# Reshaping an antibody interface against ribosomal protein bS20

The starting design was an antibody Fv set against a helical face of small ribosomal subunit protein bS20, from the Terrabacteria group. Structures and outcomes alike were computed, not measured by experiment.

Target: MAKRIKSGLKRLRQSARRRVRNQTVRSRVRTLAKQGAGGSDTDLLLAIKAIDKAAAKGIIHKNTAARKKSRLVRRYRLASSRAS

Starting design: VH: QVQLVQSGGEVKKPGASVKVSCKASGYTFRNYGISWVRQAPGQGLEWMGWIFLHNGLTNYEQKFQGRVTMTTDTSTGTAYMELRSLTSDDTAVYYCARETLIIRGYNVGFAMDVWGQGTTVTVSS VL: DIQLTQSPDSLAVSLGERATINCKSSQSLLGGYGSDNSLAWYQQKPGQPPKLLIYWADTRASGVPDRFSGSGSGTDFTLTISSLQAEDVAVYYCQQYYDLTYTFGGGTKVDIK

Binder residues are marked HC (heavy chain) or LC (light chain) and numbered sequentially along each chain.

The third heavy loop supplied HC L101, I103, Y106, V108 and F110, covering a surface that included target L44, L45, I48, V73 and Y76. The second heavy loop met target residues between S40 and L46, while the third light loop gathered around target K49. Each variant was made from the template, the best design up to that point.

## 1. LC Y33H

LC Y33, in the first light loop, rested against target K62 and A66. The swap was predicted to leave affinity about unchanged, and the template was kept. Histidine made no lasting contact, suggesting that the tyrosine's packing contributed little.

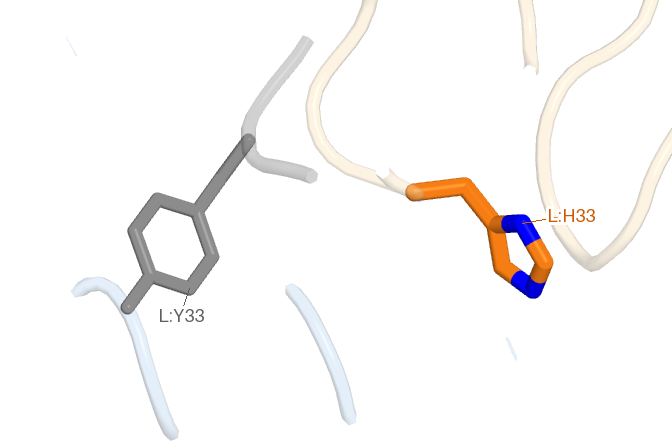
LC Y33H, old side chain gray and new orange, with no target residue (blue in other close-ups) near enough to draw. Only one of the repeated predictions is pictured each time, with dashes for its possible hydrogen bonds; a bond that most other predictions lack is treated as absent in the text.

## 2. HC N55L + HC Y106R + LC G31D

HC Y106 lay against target K69, S70 and V73. HC N55 grazed target T42, D43 and L46, and LC G31 grazed target D52 and K69. The set appeared highly detrimental to predicted binding, and no reliable pose emerged. Arginine may have been repelled by target K69, but its effect was not isolated.

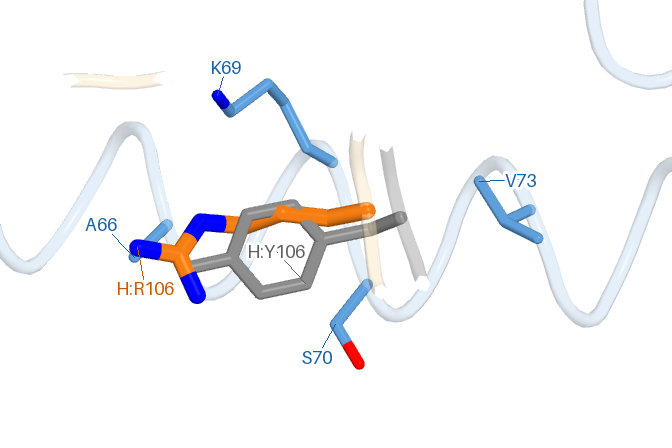
HC Y106R with target A66, K69, S70 and V73.

## 3. LC Y97H

LC Y97 made a backbone hydrogen bond to target K49. Modelled binding moved neither clearly up nor down, so the template stayed. Histidine only brushed that lysine, implying that the bond was dispensable.

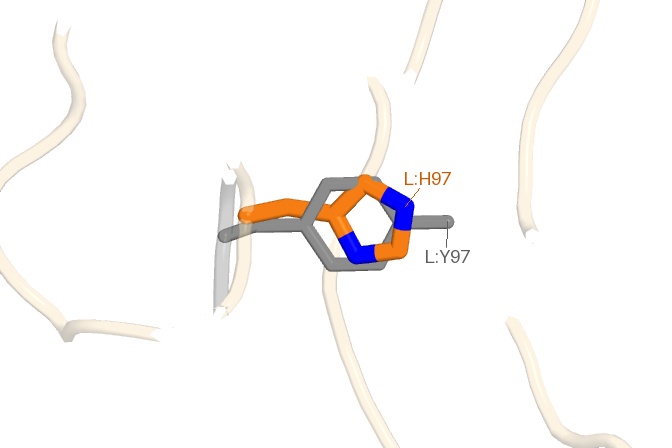
LC Y97H, with no target residue close enough to show.

## 4. HC Y32L

HC Y32, in the first heavy loop, had no persistent target contact. With leucine, predicted binding came out stronger, and this variant became the template. Leucine also lacked steady contact, but HC I103 gained target V73 and HC Y106 gained target A66, while LC Y97 lost its hydrogen bond. The smaller residue may have let the third heavy loop settle differently.

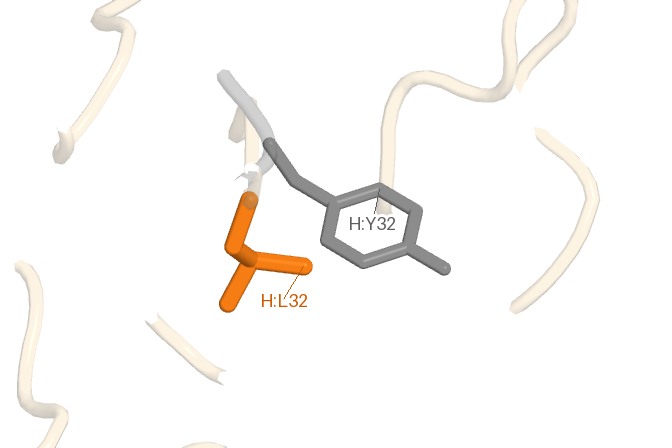
HC Y32L, with no target residue in drawing range.

## 5. HC N55D + LC Y98G + LC L100Q

HC N55 skimmed target T42, LC Y98 made a backbone hydrogen bond to target K49, and LC L100 leaned on target L45 and K49. The prediction flagged a large affinity loss, and the binder could not be placed reliably. Glycine may have loosened the light loop as glutamine weakened its nonpolar packing.

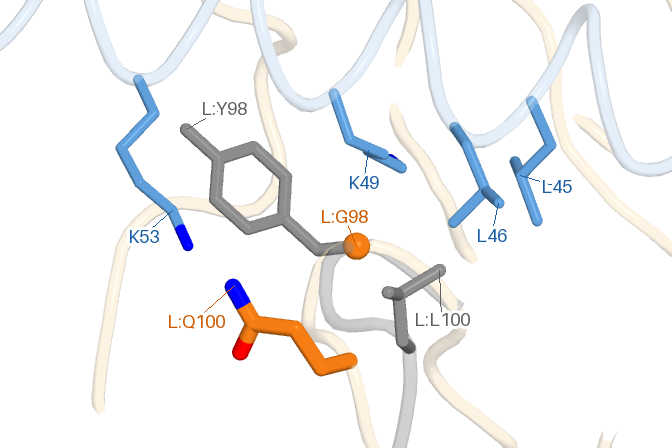
LC L100Q + LC Y98G overlaid on the template's pose, with target L45, L46, K49 and K53.

## 6. LC G32I

LC G32 had no regular partner on the target. The swap appeared detrimental to computed binding. Isoleucine found no partner either, so the contacts did not explain the loss. Possibly the loop needed glycine's backbone freedom.

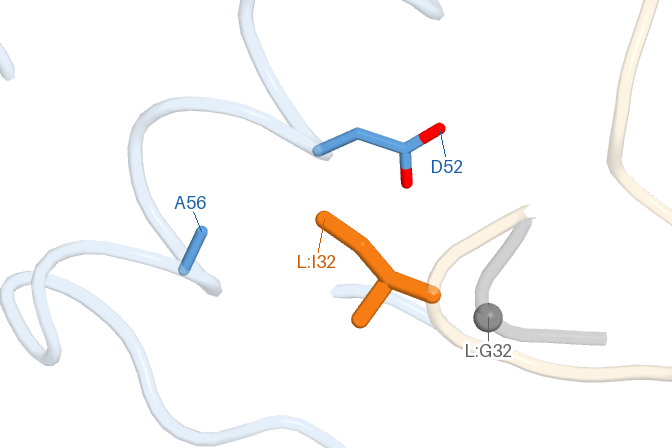
LC G32I with target D52 and A56.

## 7. HC L57E

HC L57, in the second heavy loop, packed against target L46. Per the model, binding fell sharply relative to the template. The pose shifted, glutamate formed salt bridges with target R28 and K53, and the third heavy loop lost contacts with target A66, V73 and Y76. The charge pairs, even with new packing by HC W50 and F52, apparently could not repay that disruption.

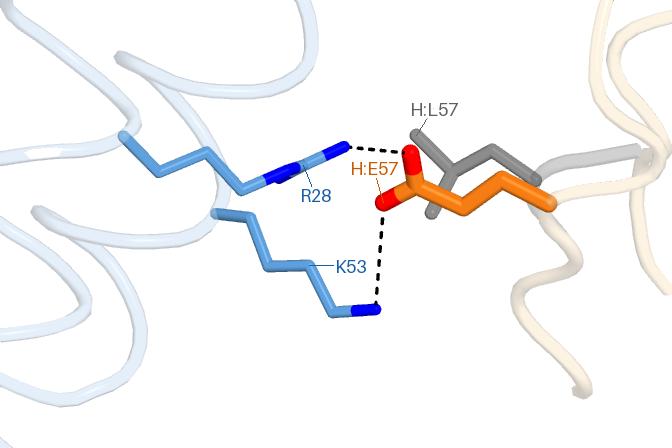
HC L57E with target R28 and K53.

## 8. HC Y106T

HC Y106 covered target A66, K69 and S70. With threonine, predicted binding came out about equal, and the template was retained. Threonine still reached target K69 and S70, so an aromatic ring seemed unnecessary here.

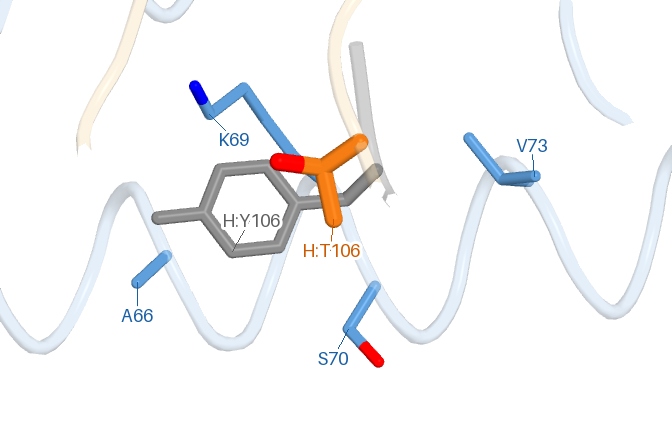
HC Y106T with target A66, K69, S70 and V73.

## 9. HC V108A

HC V108 sat on the nonpolar patch of target L44, L45 and I48. The prediction flagged an affinity gain, and the swap entered the template. Alanine touched the patch only lightly, while HC L101 gained target L44 and HC I103 lost target V73. Removing branched bulk may have let the loop seat more comfortably.

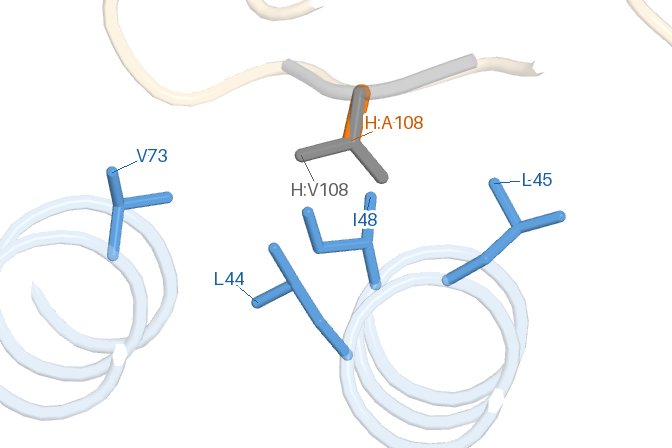
HC V108A with target L44, L45, I48 and V73.

## 10. HC E99L + HC N107D + LC L100E

HC E99 had no stable contact, HC N107 brushed target I48 and D52, and LC L100 rested on target L45 and K49. The combination appeared detrimental to modelled binding. Aspartate formed a salt bridge with target K69 but lay near the like-charged target D52, and glutamate merely grazed target K53. Repulsion, lost packing or both could have been responsible.

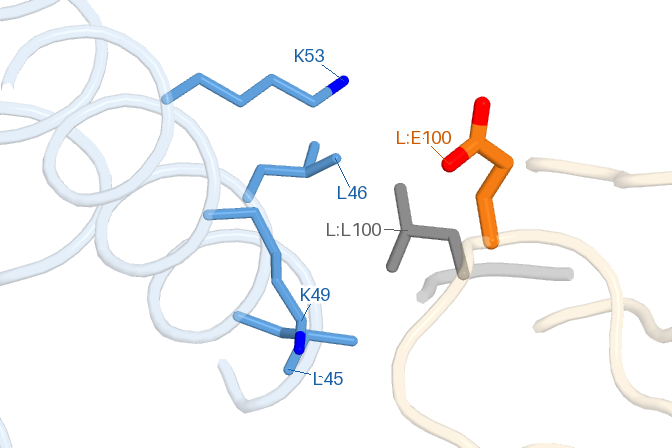
LC L100E with target L45, L46, K49 and K53.

## 11. HC R30T + HC T100R + LC G32I

None of the original residues touched the target consistently. Per the model, binding moved downward. Isoleucine skimmed target D52 and K69, and HC Y106 lost target A66. LC G32I, unfavorable alone in variant 6, plausibly contributed.

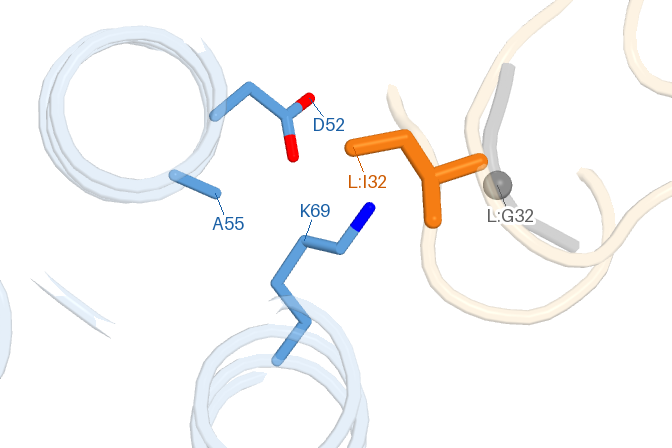
LC G32I with target D52, A55 and K69.

## 12. HC L57W + HC L101K + HC Y106K

HC L57 met target L46, HC L101 met target D41, L44 and Y76, and HC Y106 met target A66, K69 and S70. With these swaps, predicted binding came out far weaker than the template's. No dependable pose remained to explain why, although extra bulk and lysines near nonpolar or positive surfaces were plausible causes.

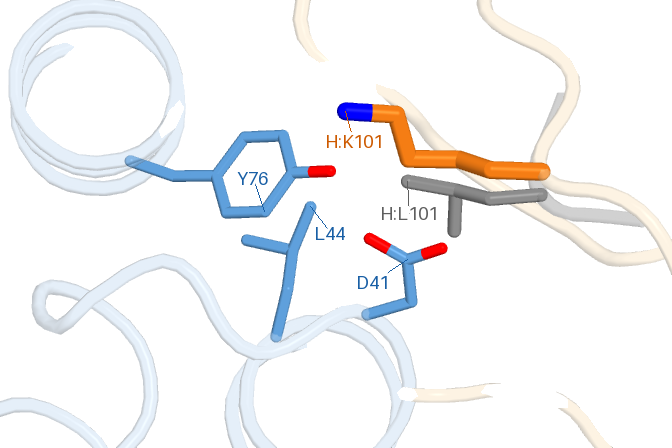
HC L101K overlaid on the template's pose, with target D41, L44 and Y76.

## 13. HC H54E

HC H54, in the second heavy loop, lightly touched target S40 and D43. The prediction flagged a large affinity loss. The pose moved and glutamate held no steady contact, perhaps because the acidic target D43 repelled it.

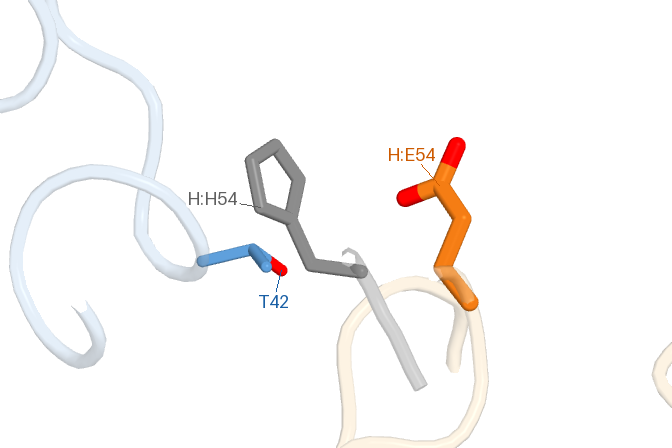
HC H54E with target T42.

## 14. LC Y97E

In this template, LC Y97 only grazed target K49. The swap appeared detrimental to predicted binding, even though glutamate formed a salt bridge with that lysine. The third heavy loop gained contacts, but HC F110 lost target D41. Stripping water from the new charge may have cost more than the bridge returned.

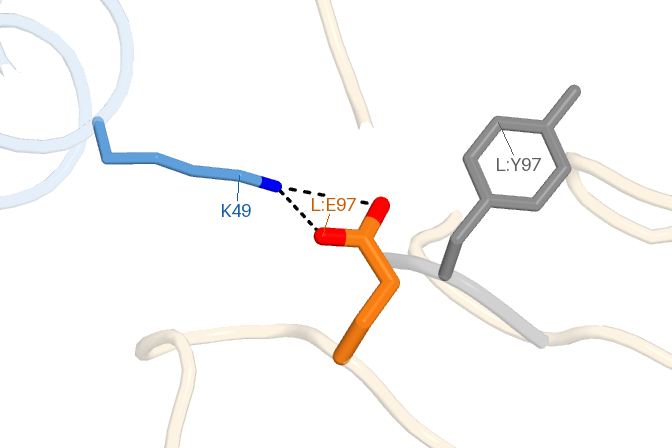
LC Y97E with target K49.

## 15. HC F29S + HC H54A + HC F110M

HC F29 had no lasting contact, HC H54 brushed target S40 and D43, and HC F110 lay across target D41, T42 and L45. Per the model, binding moved upward, and all three swaps joined the template. Methionine kept only target L45, alanine skimmed target T42, and serine had no steady partner.

HC L32 now packed against target D41 and T42, and HC F52 reached target L45, although HC N31 and L101 each lost a contact. Removing rings may have made room for neighbors, but no single swap could be credited.

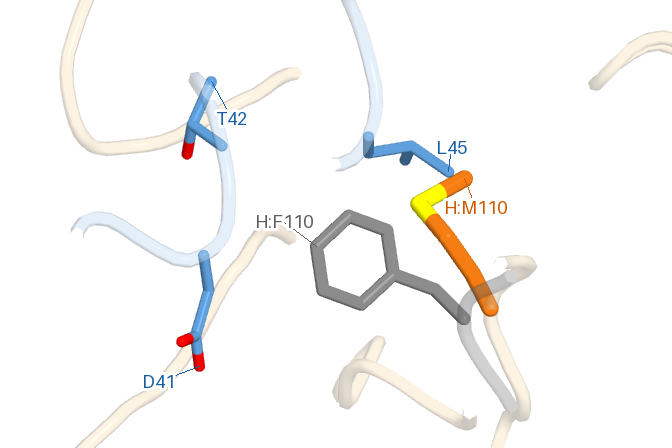
HC F110M with target D41, T42 and L45.

## 16. HC T100R + LC Y33G + LC L100E

Of these positions, only LC L100 steadily engaged the target, at L45 and K49. With the swaps, computed binding came out much weaker. Glutamate just reached target K53, glycine grazed target K62 and A66, and arginine found no partner. HC A108 also lost a backbone hydrogen bond to target K49, so a poorer hold around that lysine probably contributed.

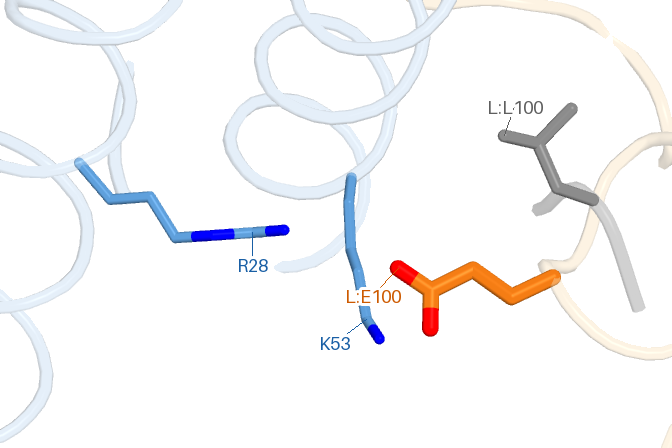
LC L100E with target R28 and K53.

## 17. HC R30T + LC G34S + LC L100E

HC R30 brushed target D41, LC G34 had no stable contact, and LC L100 covered target L45 and K49. The prediction flagged an affinity loss. Threonine and serine made no lasting contacts, glutamate only skimmed target K53, and the HC A108 hydrogen bond again disappeared. LC L100E was the recurring suspect, though never tested alone.

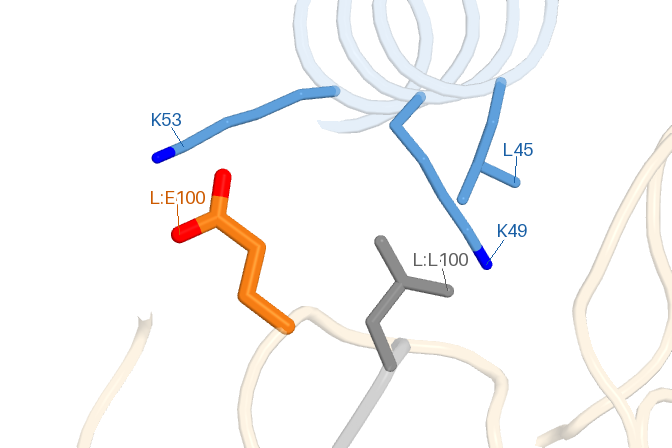
LC L100E with target L45, K49 and K53.

## The resulting design

Variant 15 was the best overall, carrying HC F29S + HC Y32L + HC H54A + HC V108A + HC F110M. Its predicted binding was far better than the starting design's, with moderate confidence in the modelled interface.

Final design: VH: QVQLVQSGGEVKKPGASVKVSCKASGYTSRNLGISWVRQAPGQGLEWMGWIFLANGLTNYEQKFQGRVTMTTDTSTGTAYMELRSLTSDDTAVYYCARETLIIRGYNAGMAMDVWGQGTTVTVSS VL: DIQLTQSPDSLAVSLGERATINCKSSQSLLGGYGSDNSLAWYQQKPGQPPKLLIYWADTRASGVPDRFSGSGSGTDFTLTISSLQAEDVAVYYCQQYYDLTYTFGGGTKVDIK

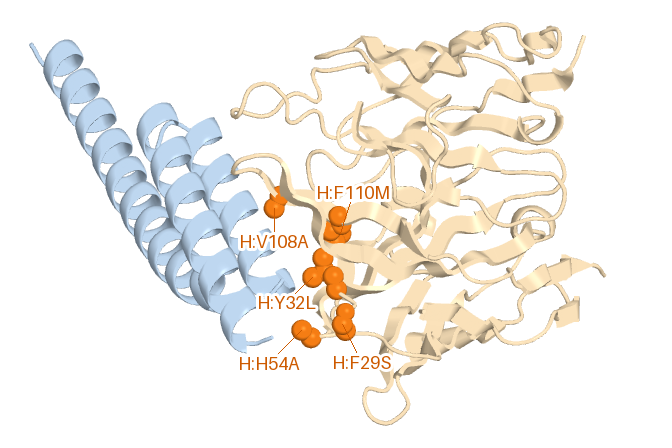
The final complex, target pale blue and binder pale orange, with changed side chains as orange spheres.

## What this target wants from a binder

The predictions favored nonpolar side chains around target L45 and L46, supplied by HC F52, HC M110 and LC L100. On either side, HC L32 covered target D41 and T42, and HC L101 and I103 covered target Y76. A small residue suited HC 108, against target I48, while HC 106 accepted tyrosine or threonine. Target K49 was held by packing and by backbone hydrogen bonds involving HC A108 and LC Y98.

The predictions disfavored isoleucine at LC 32, combinations that removed LC L100, and added charge at the interface. Glutamate at HC 54, HC 57 or LC 97 lowered predicted binding, in the latter two cases despite new salt bridges. Well-fitted, uncharged side chains fared best.